# Reshaping a minibinder for aspartate-semialdehyde dehydrogenase

The target is aspartate-semialdehyde dehydrogenase from an unclassified Brevundimonas.

Target sequence: MKVHMLGLAGMLALTLAGCGNGGDAATDPAAAEAPVAATGPVLSGEGLVIGSDTIAFGSPAAAAVQAVTAAMGSEPVQTANADCPTGATEDFAWGDKLAILTRDGAFIGWHSSQAGPATASGVRTGDTRTKAETAPGFEMMESQFEQPMFGVDGVYGFLNADSQSIGVLYAGDTCIAS

Starting binder: MKNKEYKYLLIIEVKTKDGKIKSIRKYFKTDDKEELYRRFEREYFKELIENGEIEELVSITILKRK

Backbone model:
């Protein structure tokens, strides 16, 4: 099976500006994509930080989904995950950049499979291992998986198969062995 | 760990025909990589082909327990 994701997702540099071009006063998306990571929630080991507010694990799911929707600027796709070993969850995804997991009406975890939101020190999925190693609190951890595991800024991550880049960041109960 | 402990976790993002991306998780007890691929193809093809909802695979993360 393929593990590739990229070139099929379409383009990130949206010129909403159907409008934007050199001579126009029309839309100039200098931030053509809302810089995916820069405008989203901040990834935290206790939940997600939006502005000055911490959306902590245990918060009401509807409120968390609404806050993250506003921060991400788009509606999520909701998917039931009946196979979670620790109990079924309802998962809400904003593309492959961020998903949050809920159970019994509570926000319980998040993961990021692609560059999007960043940690407080600016670490995001897809970053090089070298960059992650320079972030505060970085440490390689014992991994129950063949993929190397690390912590950084209070969150956890796994390196990709090349061991040189971040494949996923996560925190809370994400149905990954914790 | 429990008796039903998985060996592989797949975190899969797929693009549906309406252009949305959803996140799916699949858990496999087999520790045989060849069997994993056969099962993933069978189950993945079922969701892609028979339901008609999935247009393409966007991202896949594979984690294997030691």
């Amino acid at each position: 099976m393929k593990v590739h994701m990229l070139g099929l997702a379409g383009m990130l540099a949206l010129t909403l500006a159907g409008c934007g071009n050199g001579g126009d006063a029309a839309t100039d998306p200098a931030a053509a994509e809302a810089p995916v990571a820069a405008t989203g929630p901040v990834l935290s080991g206790e939940g997600l930080v939006i502005g000055s507010d911490t959306i902590a694990f245990g918060s009401p799911a509807a409120a968390a989904v609404q806050a993250v929707t506003a921060a991400m600027g788009s509606e999520p796709v909701q998917t039931a995950n009946a196979d979670c070993p620790t109990g079924a969850t309802e998962d809400f995804a904003w593309g492959d950049k961020l998903a949050i997991l809920t159970r019994d009406g509570a926000f319980i975890g998040w993961h990021s499979s692609q560059a999007g939101p960043a940690t407080a020190s600016g670490v995001r999925t897809g970053d090089t291992r070298t960059k992650a190693e320079t972030a505060p609190g970085f440490e390689m951890m014992e991994s129950q998986f063949e993929q190397p595991m690390f912590g950084v800024d209070g969150v956890y991550g796994f390196l990709n198969a090349d061991s040189q880049s971040i494949g996923v960041l996560y925190a809370g109960d994400t149905c990954i062995a914790s | 760990m429990k008796n039903k402990e998985y060996k592989y976790l797949l975190i899969i993002e797929v693009k549906t025909k309406d252009g949305k991306i959803k996140s799916i998780r699949k858990y496999f007890k087999t520790d045989d990589k060849e069997e994993l691929y056969r099962r993933f193809e069978r189950e993945y093809f079922k969701e892609l082909i028979e339901n008609g909802e999935i247009e393409e695979l966007v991202s896949i993360t594979i984690l294997k327990r030691k």

Every structure here, and every gain, loss or lack of effect, is a computed estimate rather than a measurement.

## The binder's second strand

The binder's Arg25 packs against the target's Asn81 and hydrogen-bonds to the backbone of Thr174. What happens if we change Arg25 to Lys?

Predicted affinity increases. Lys25 forms a salt bridge with the target's Asp91, hydrogen-bonds to His111 and packs against His111 and Cys175. The charge is the same, but the more compact amine probably fits better between these partners. This design becomes the incumbent, the best so far and the base for the next round.

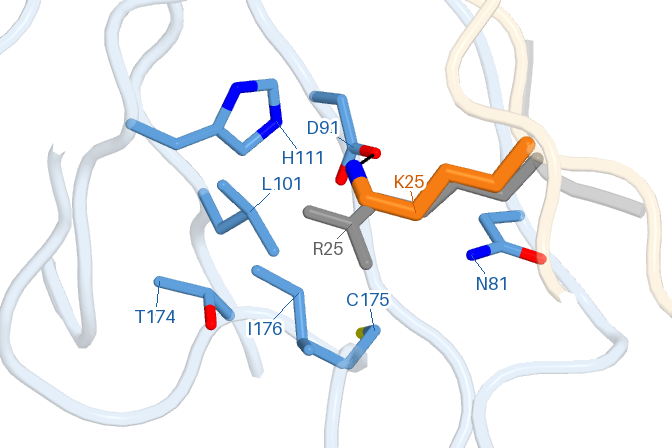
Arg25 to Lys near the target's Asn81, Asp91, His111 and Cys175, with the old side chain gray, the new one orange and target residues blue. Only one of the repeated predictions is pictured each time, with dashes for its possible hydrogen bonds; the text counts only contacts that most of the models share.

The binder's Ser23 only grazes the target, while Tyr27 rests on the target's Asp83 and Pro85 and hydrogen-bonds to the Cys175 backbone. What do Ser23 to Thr and Tyr27 to Leu do together?

Predicted affinity falls sharply, and no reliable bound arrangement emerges. Leucine has neither tyrosine's flat ring nor its hydroxyl, which may explain the loss, though Thr23 could contribute. The incumbent stays.

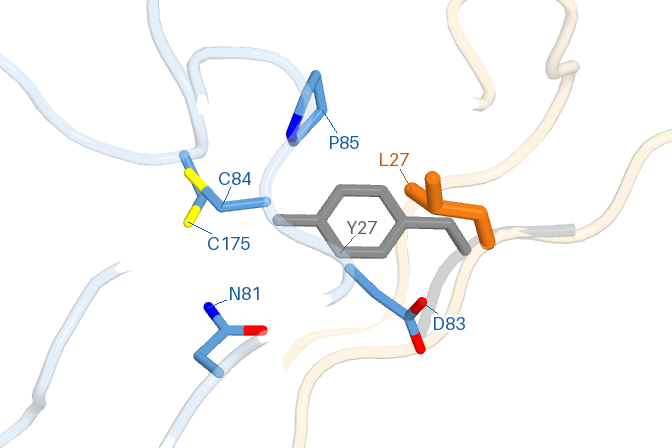
Tyr27 to Leu beside the target's Asp83, Pro85 and Cys175.

Ser23 lies just within reach of the target's Thr79, Ala93 and His111, and the binder's helical Arg39 makes no lasting contact. How does the design respond to Ser23 to Gln with Arg39 to Gln?

It is predicted to bind better, and both changes carry forward. Gln23 packs against the target's Ala93 and makes a backbone hydrogen bond with Thr79, while the binder's Ile11 gains contact with the target's His111. The longer side chain plausibly fills space that serine left empty, but its effect is not separated from that of Gln39, which stays clear of the target.

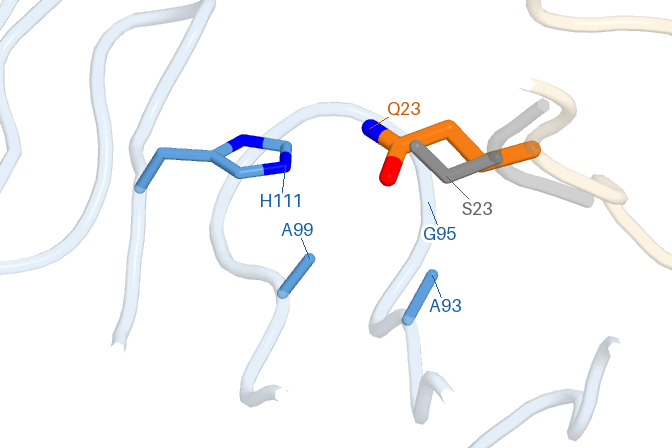
Ser23 to Gln near the target's Ala93 and His111.

## Across the binder's sheet

The binder's Leu9 packs against the target's Ile176, and Glu13 sits close to the like-charged Asp96. Lys15 has no steady partner, and Thr61 brushes the target near Ser113 and Val168. What follows from Leu9 to Gln, Glu13 to Tyr, Lys15 to Glu and Thr61 to Ile?

Predicted affinity rises, and this design takes over as incumbent. The binder settles into a shifted position. Gln9 packs on the target's Phe145 and hydrogen-bonds to the Ala177 backbone. Tyr13 lies against Gly95, Asp96 and Ser113, hydrogen-bonding to the serine, and Ile61 covers Ser113 and Val168. Glu15 remains unpaired, while the binder's Asn3 now hydrogen-bonds to the target's Ser178. Relief of charge repulsion and fuller packing probably both help, although no single change can claim the gain.

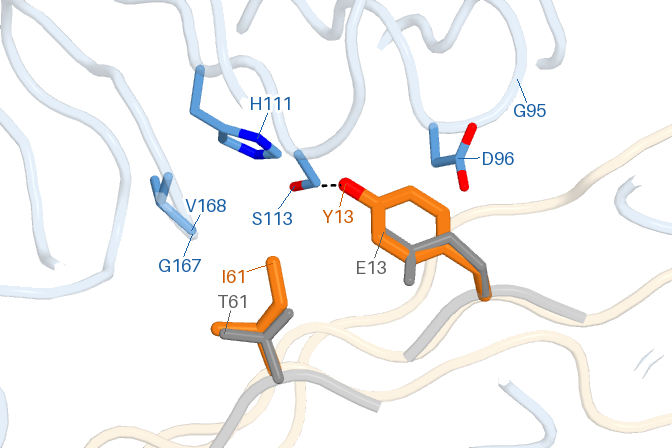
Glu13 to Tyr and Thr61 to Ile near the target's Asp96, Ser113 and Val168, with the old binder laid onto the new pose.

The binder's Lys4 skims the target's Gln144, Ile11 packs on His111 and Ile176, Ile21 touches Gly95, and the backbone of Ile62 hydrogen-bonds to Gln147. Where do Lys4 to Gln, Ile11 to Glu, Ile21 to Lys and Ile62 to Ala take us?

To an expected much weaker binder, with no convincing placement on the target. Charges at positions 11 and 21 replace nonpolar packing, and burying a charge is costly. Removing so much isoleucine may also destabilize the binder's sheet. None of the changes is kept.

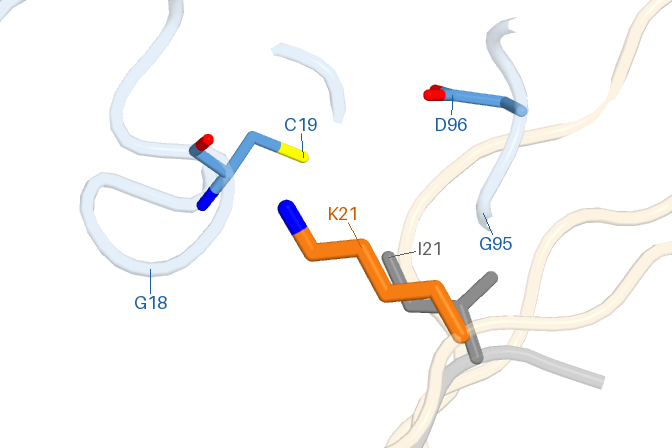
Ile21 to Lys near the target's Gly95 and Asp96, with the variant laid onto the earlier design's pose.

The binder's Leu63 nestles among the target's Phe145, Gln147, Phe158, Ile176 and Ala177. Its neighbor Lys64 pairs backbones with the target's Glu146, forms a salt bridge to it and makes a backbone hydrogen bond with Gln147. What about Leu63 to Tyr with Lys64 to Met?

Predicted affinity decreases steeply, so the incumbent holds. Tyr63 retains most of leucine's partners, trading Ala177 for Val168. Met64 keeps the backbone pairing but loses the salt bridge and the bond to Gln147. The binder's Asn3 and Gln9 also lose their hydrogen bonds to the end of the target chain. A bulkier ring in the pocket, the missing charge or both could be responsible.

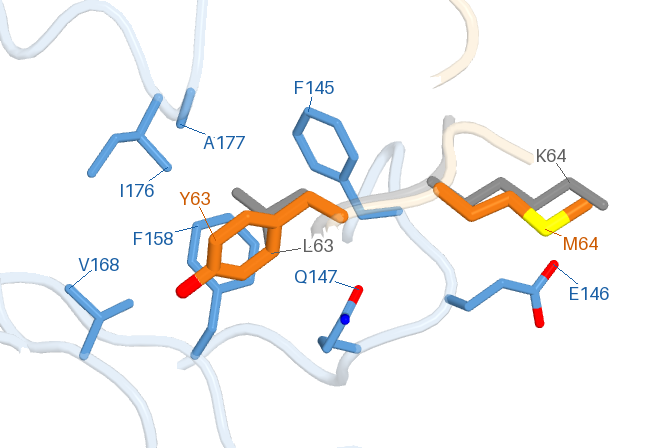
Leu63 to Tyr and Lys64 to Met beside the target's Phe145, Glu146, Phe158 and Ile176.

## The binder's helix and margins

Neither the binder's Tyr44, in the helix, nor Ile60, in the third strand, has a steady hold on the target. What is the effect of Tyr44 to Leu and Ile60 to Val?

Predicted affinity is about the same, and the incumbent remains. Neither replacement finds a partner. The binder's Ile61 loses contact with the target's Val168, apparently at little cost.

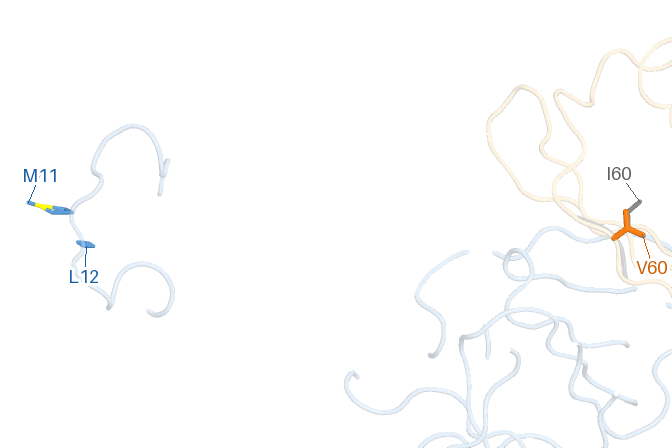
Ile60 to Val, with the target's Met11 and Leu12.

The binder's Lys17, in a loop, and Glu47, in the helix, likewise lack stable target contacts. What should we expect from Lys17 to Arg and Glu47 to Asp?

The variant is predicted to bind about as well and is not adopted. Both changes preserve charge and stay out of the interface, which likely explains the result. A hydrogen bond from the binder's Gln23 to the target's His111 disappears without evident penalty.

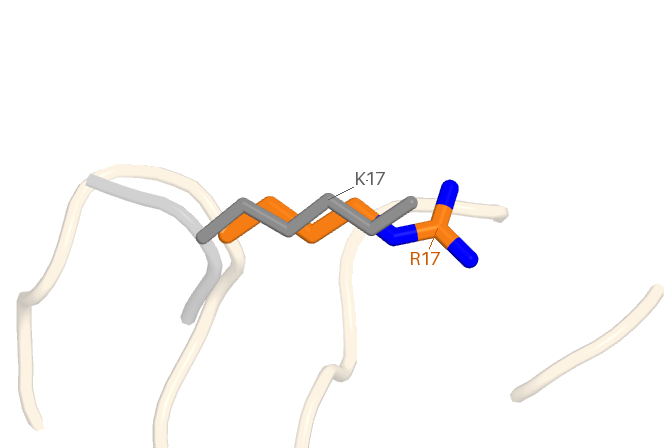
Lys17 to Arg, with no target residue close enough to draw.

How does Tyr44 to Leu fare alone, at that same unengaged position in the binder's helix?

Predicted affinity holds level, leaving the incumbent in place. The binder shifts and its Gln23 regains contact with the target's Ala93, but Leu44 makes no steady contact. The ring at 44 seems to contribute little to binding.

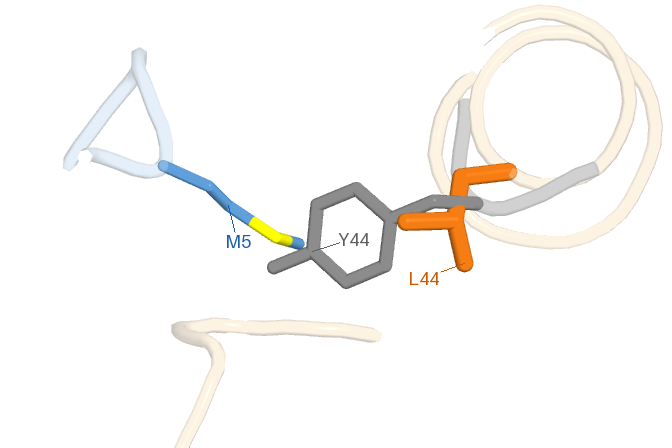
Tyr44 to Leu, with the target's Met5.

## The binder's first strand and outlying positions

The binder's Ile11 packs against the target's His111 and Ile176, whereas Lys2, Lys33 and Leu57 have no lasting partners. What comes of Lys2 to Trp, Ile11 to Tyr, Lys33 to Glu and Leu57 to Met?

This design is predicted to bind far worse and is set aside. Trp2 reaches the target's Pro85. Tyr11 keeps Ile176 and hydrogen-bonds to the Thr174 backbone, but leaves His111. Glu33 and Met57 stay unengaged, and the binder's Asn3 lets go of the target's Ser178. The large rings may disturb the existing fit, so that new contacts fail to repay what is lost.

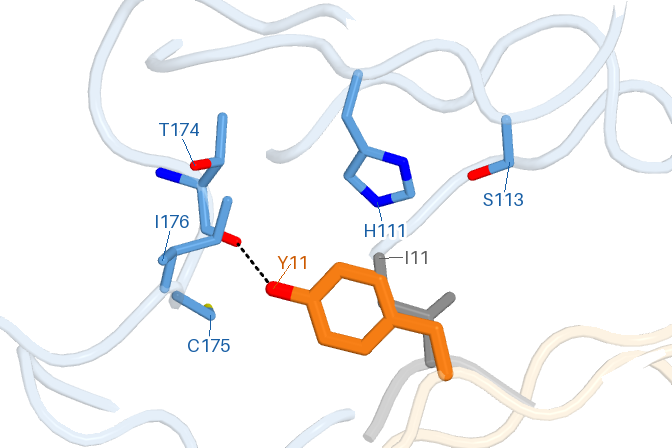
Ile11 to Tyr near the target's His111, Thr174 and Ile176.

Like Tyr44, the binder's Glu56 in the third strand has no steady target contact. What if Tyr44 to Leu comes with Glu56 to Arg?

Predicted affinity hardly moves, and the incumbent is retained. Neither new residue engages the target, so the reversed charge probably has nothing nearby to attract or repel.

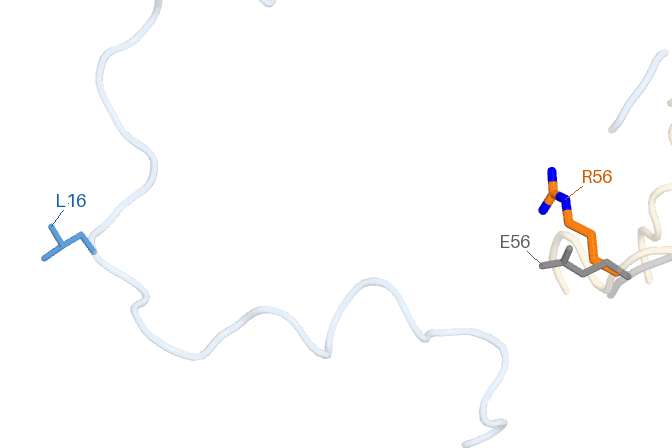
Glu56 to Arg, with the target's Leu16.

The binder's helical Glu50, like Ile60, lies outside the steady contacts. How do Glu50 to Lys and Ile60 to Val compare with the incumbent?

They leave predicted affinity essentially unchanged and are not carried forward. Both positions remain unpaired, which presumably accounts for their tolerance, although the binder's Asn3 drops a hydrogen bond to the target's Ser178.

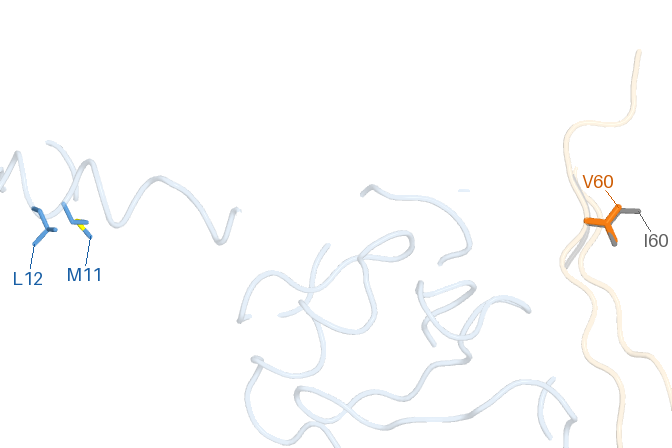
Ile60 to Val, shown with the target's Met11 and Leu12.

## Around the target's His111 and Phe145

The binder's Ile11 packs on the target's His111 and Ile176, and Lys20 on Val77. Gln23 hydrogen-bonds with Thr79 and His111, and the Ile62 backbone with Gln147. What results from Ile11 to Leu, Lys20 to Met, Gln23 to Arg and Ile62 to Arg?

Predicted affinity falls a long way, with no dependable model of the complex, and the incumbent stands. Arg23 might crowd the region around the target's His111, or losing two strand-favoring isoleucines might weaken the binder's sheet. This round cannot distinguish the causes.

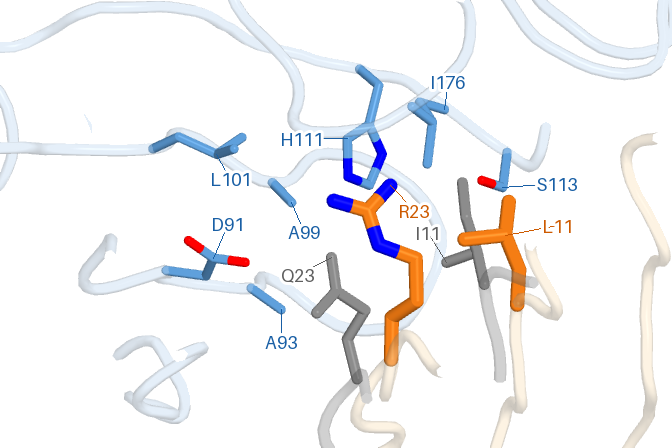
Gln23 to Arg and Ile11 to Leu near the target's Ala93, His111 and Ile176, with the variant laid onto the earlier design's pose.

The binder's Leu63 occupies the pocket lined by the target's Phe145, Phe158 and Ile176. What does Leu63 to Pro do by itself?

The expected binder is much weaker, with no credible docking, and the change is rejected. Proline lacks leucine's reach, has no backbone amide hydrogen and distorts strands. It probably both empties the pocket and disrupts the neighboring backbone bonds to the target's Glu146 and Gln147.

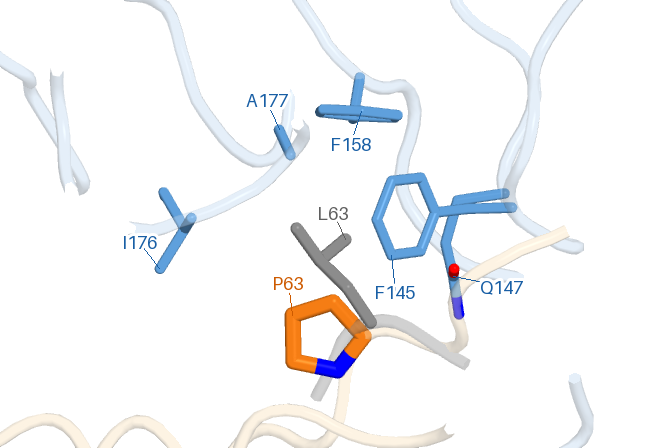
Leu63 to Pro among the target's Phe145, Phe158 and Ile176, with the variant laid onto the earlier design's pose.

The binder's Gln9 and Arg65 both pack on the target's Phe145. Gln9 hydrogen-bonds to the Ala177 backbone, and Arg65 to Gln144 and the Ser178 backbone, while the binder's Phe40 and Leu57 have no steady partners. What happens with Gln9 to Arg, Phe40 to Tyr, Leu57 to Trp and Arg65 to Ala?

Predicted affinity decreases greatly, and no trustworthy bound position is found. Alanine cannot supply Arg65's side-chain interactions, and arginine may be too large at 9. The other changes could affect the binder's fold. The incumbent stays.

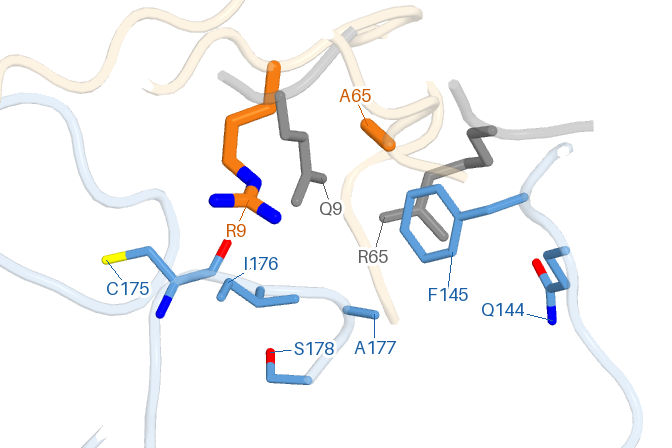
Gln9 to Arg and Arg65 to Ala near the target's Gln144, Phe145, Ala177 and Ser178.

## What the target wants

The best design overall comes from the fourth round and is predicted to bind far better than the start. It carries Gln9, Tyr13, Glu15, Gln23, Lys25, Gln39 and Ile61.

Final binder: MKNKEYKYQLIIYVETKDGKIKQIKKYFKTDDKEELYRQFEREYFKELIENGEIEELVSIIILKRK

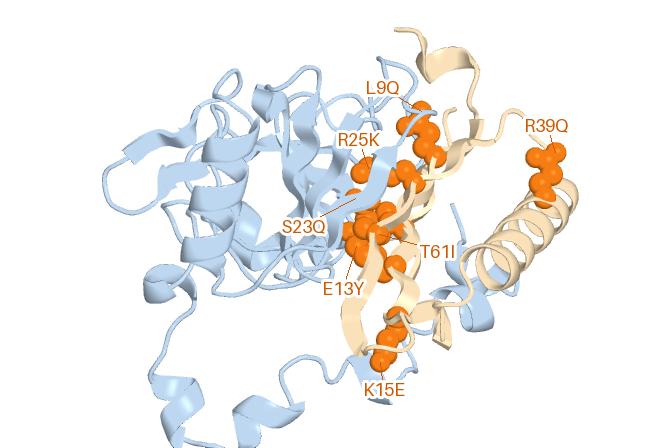
The final complex, with the target pale blue, the binder pale orange and side chains that differ from the start as orange spheres.

The predictions favor a binder whose sheet combines snug nonpolar packing with well-placed polar groups. Lysine at binder position 25, facing the target's Asp91 and His111, is the one gain traced to a single change. Support for the rest comes mostly from combined changes and modelled contacts: glutamine at 9 and 23, tyrosine at 13 beside the target's Asp96, tyrosine at 27 against Pro85, and isoleucine at 11 and 61.

They also favor an intact third strand and tail, with Leu63 in the target's Phe145 and Phe158 pocket, Lys64 paired with Glu146, and Arg65 reaching Gln144 and Ser178. They argue against proline at 63 and, less decisively, against extra bulk or charge at 11 and 63 or an acid at 13. The changes tried at binder positions 17, 44, 47, 50, 56 and 60, away from the steady contacts, make little predicted difference.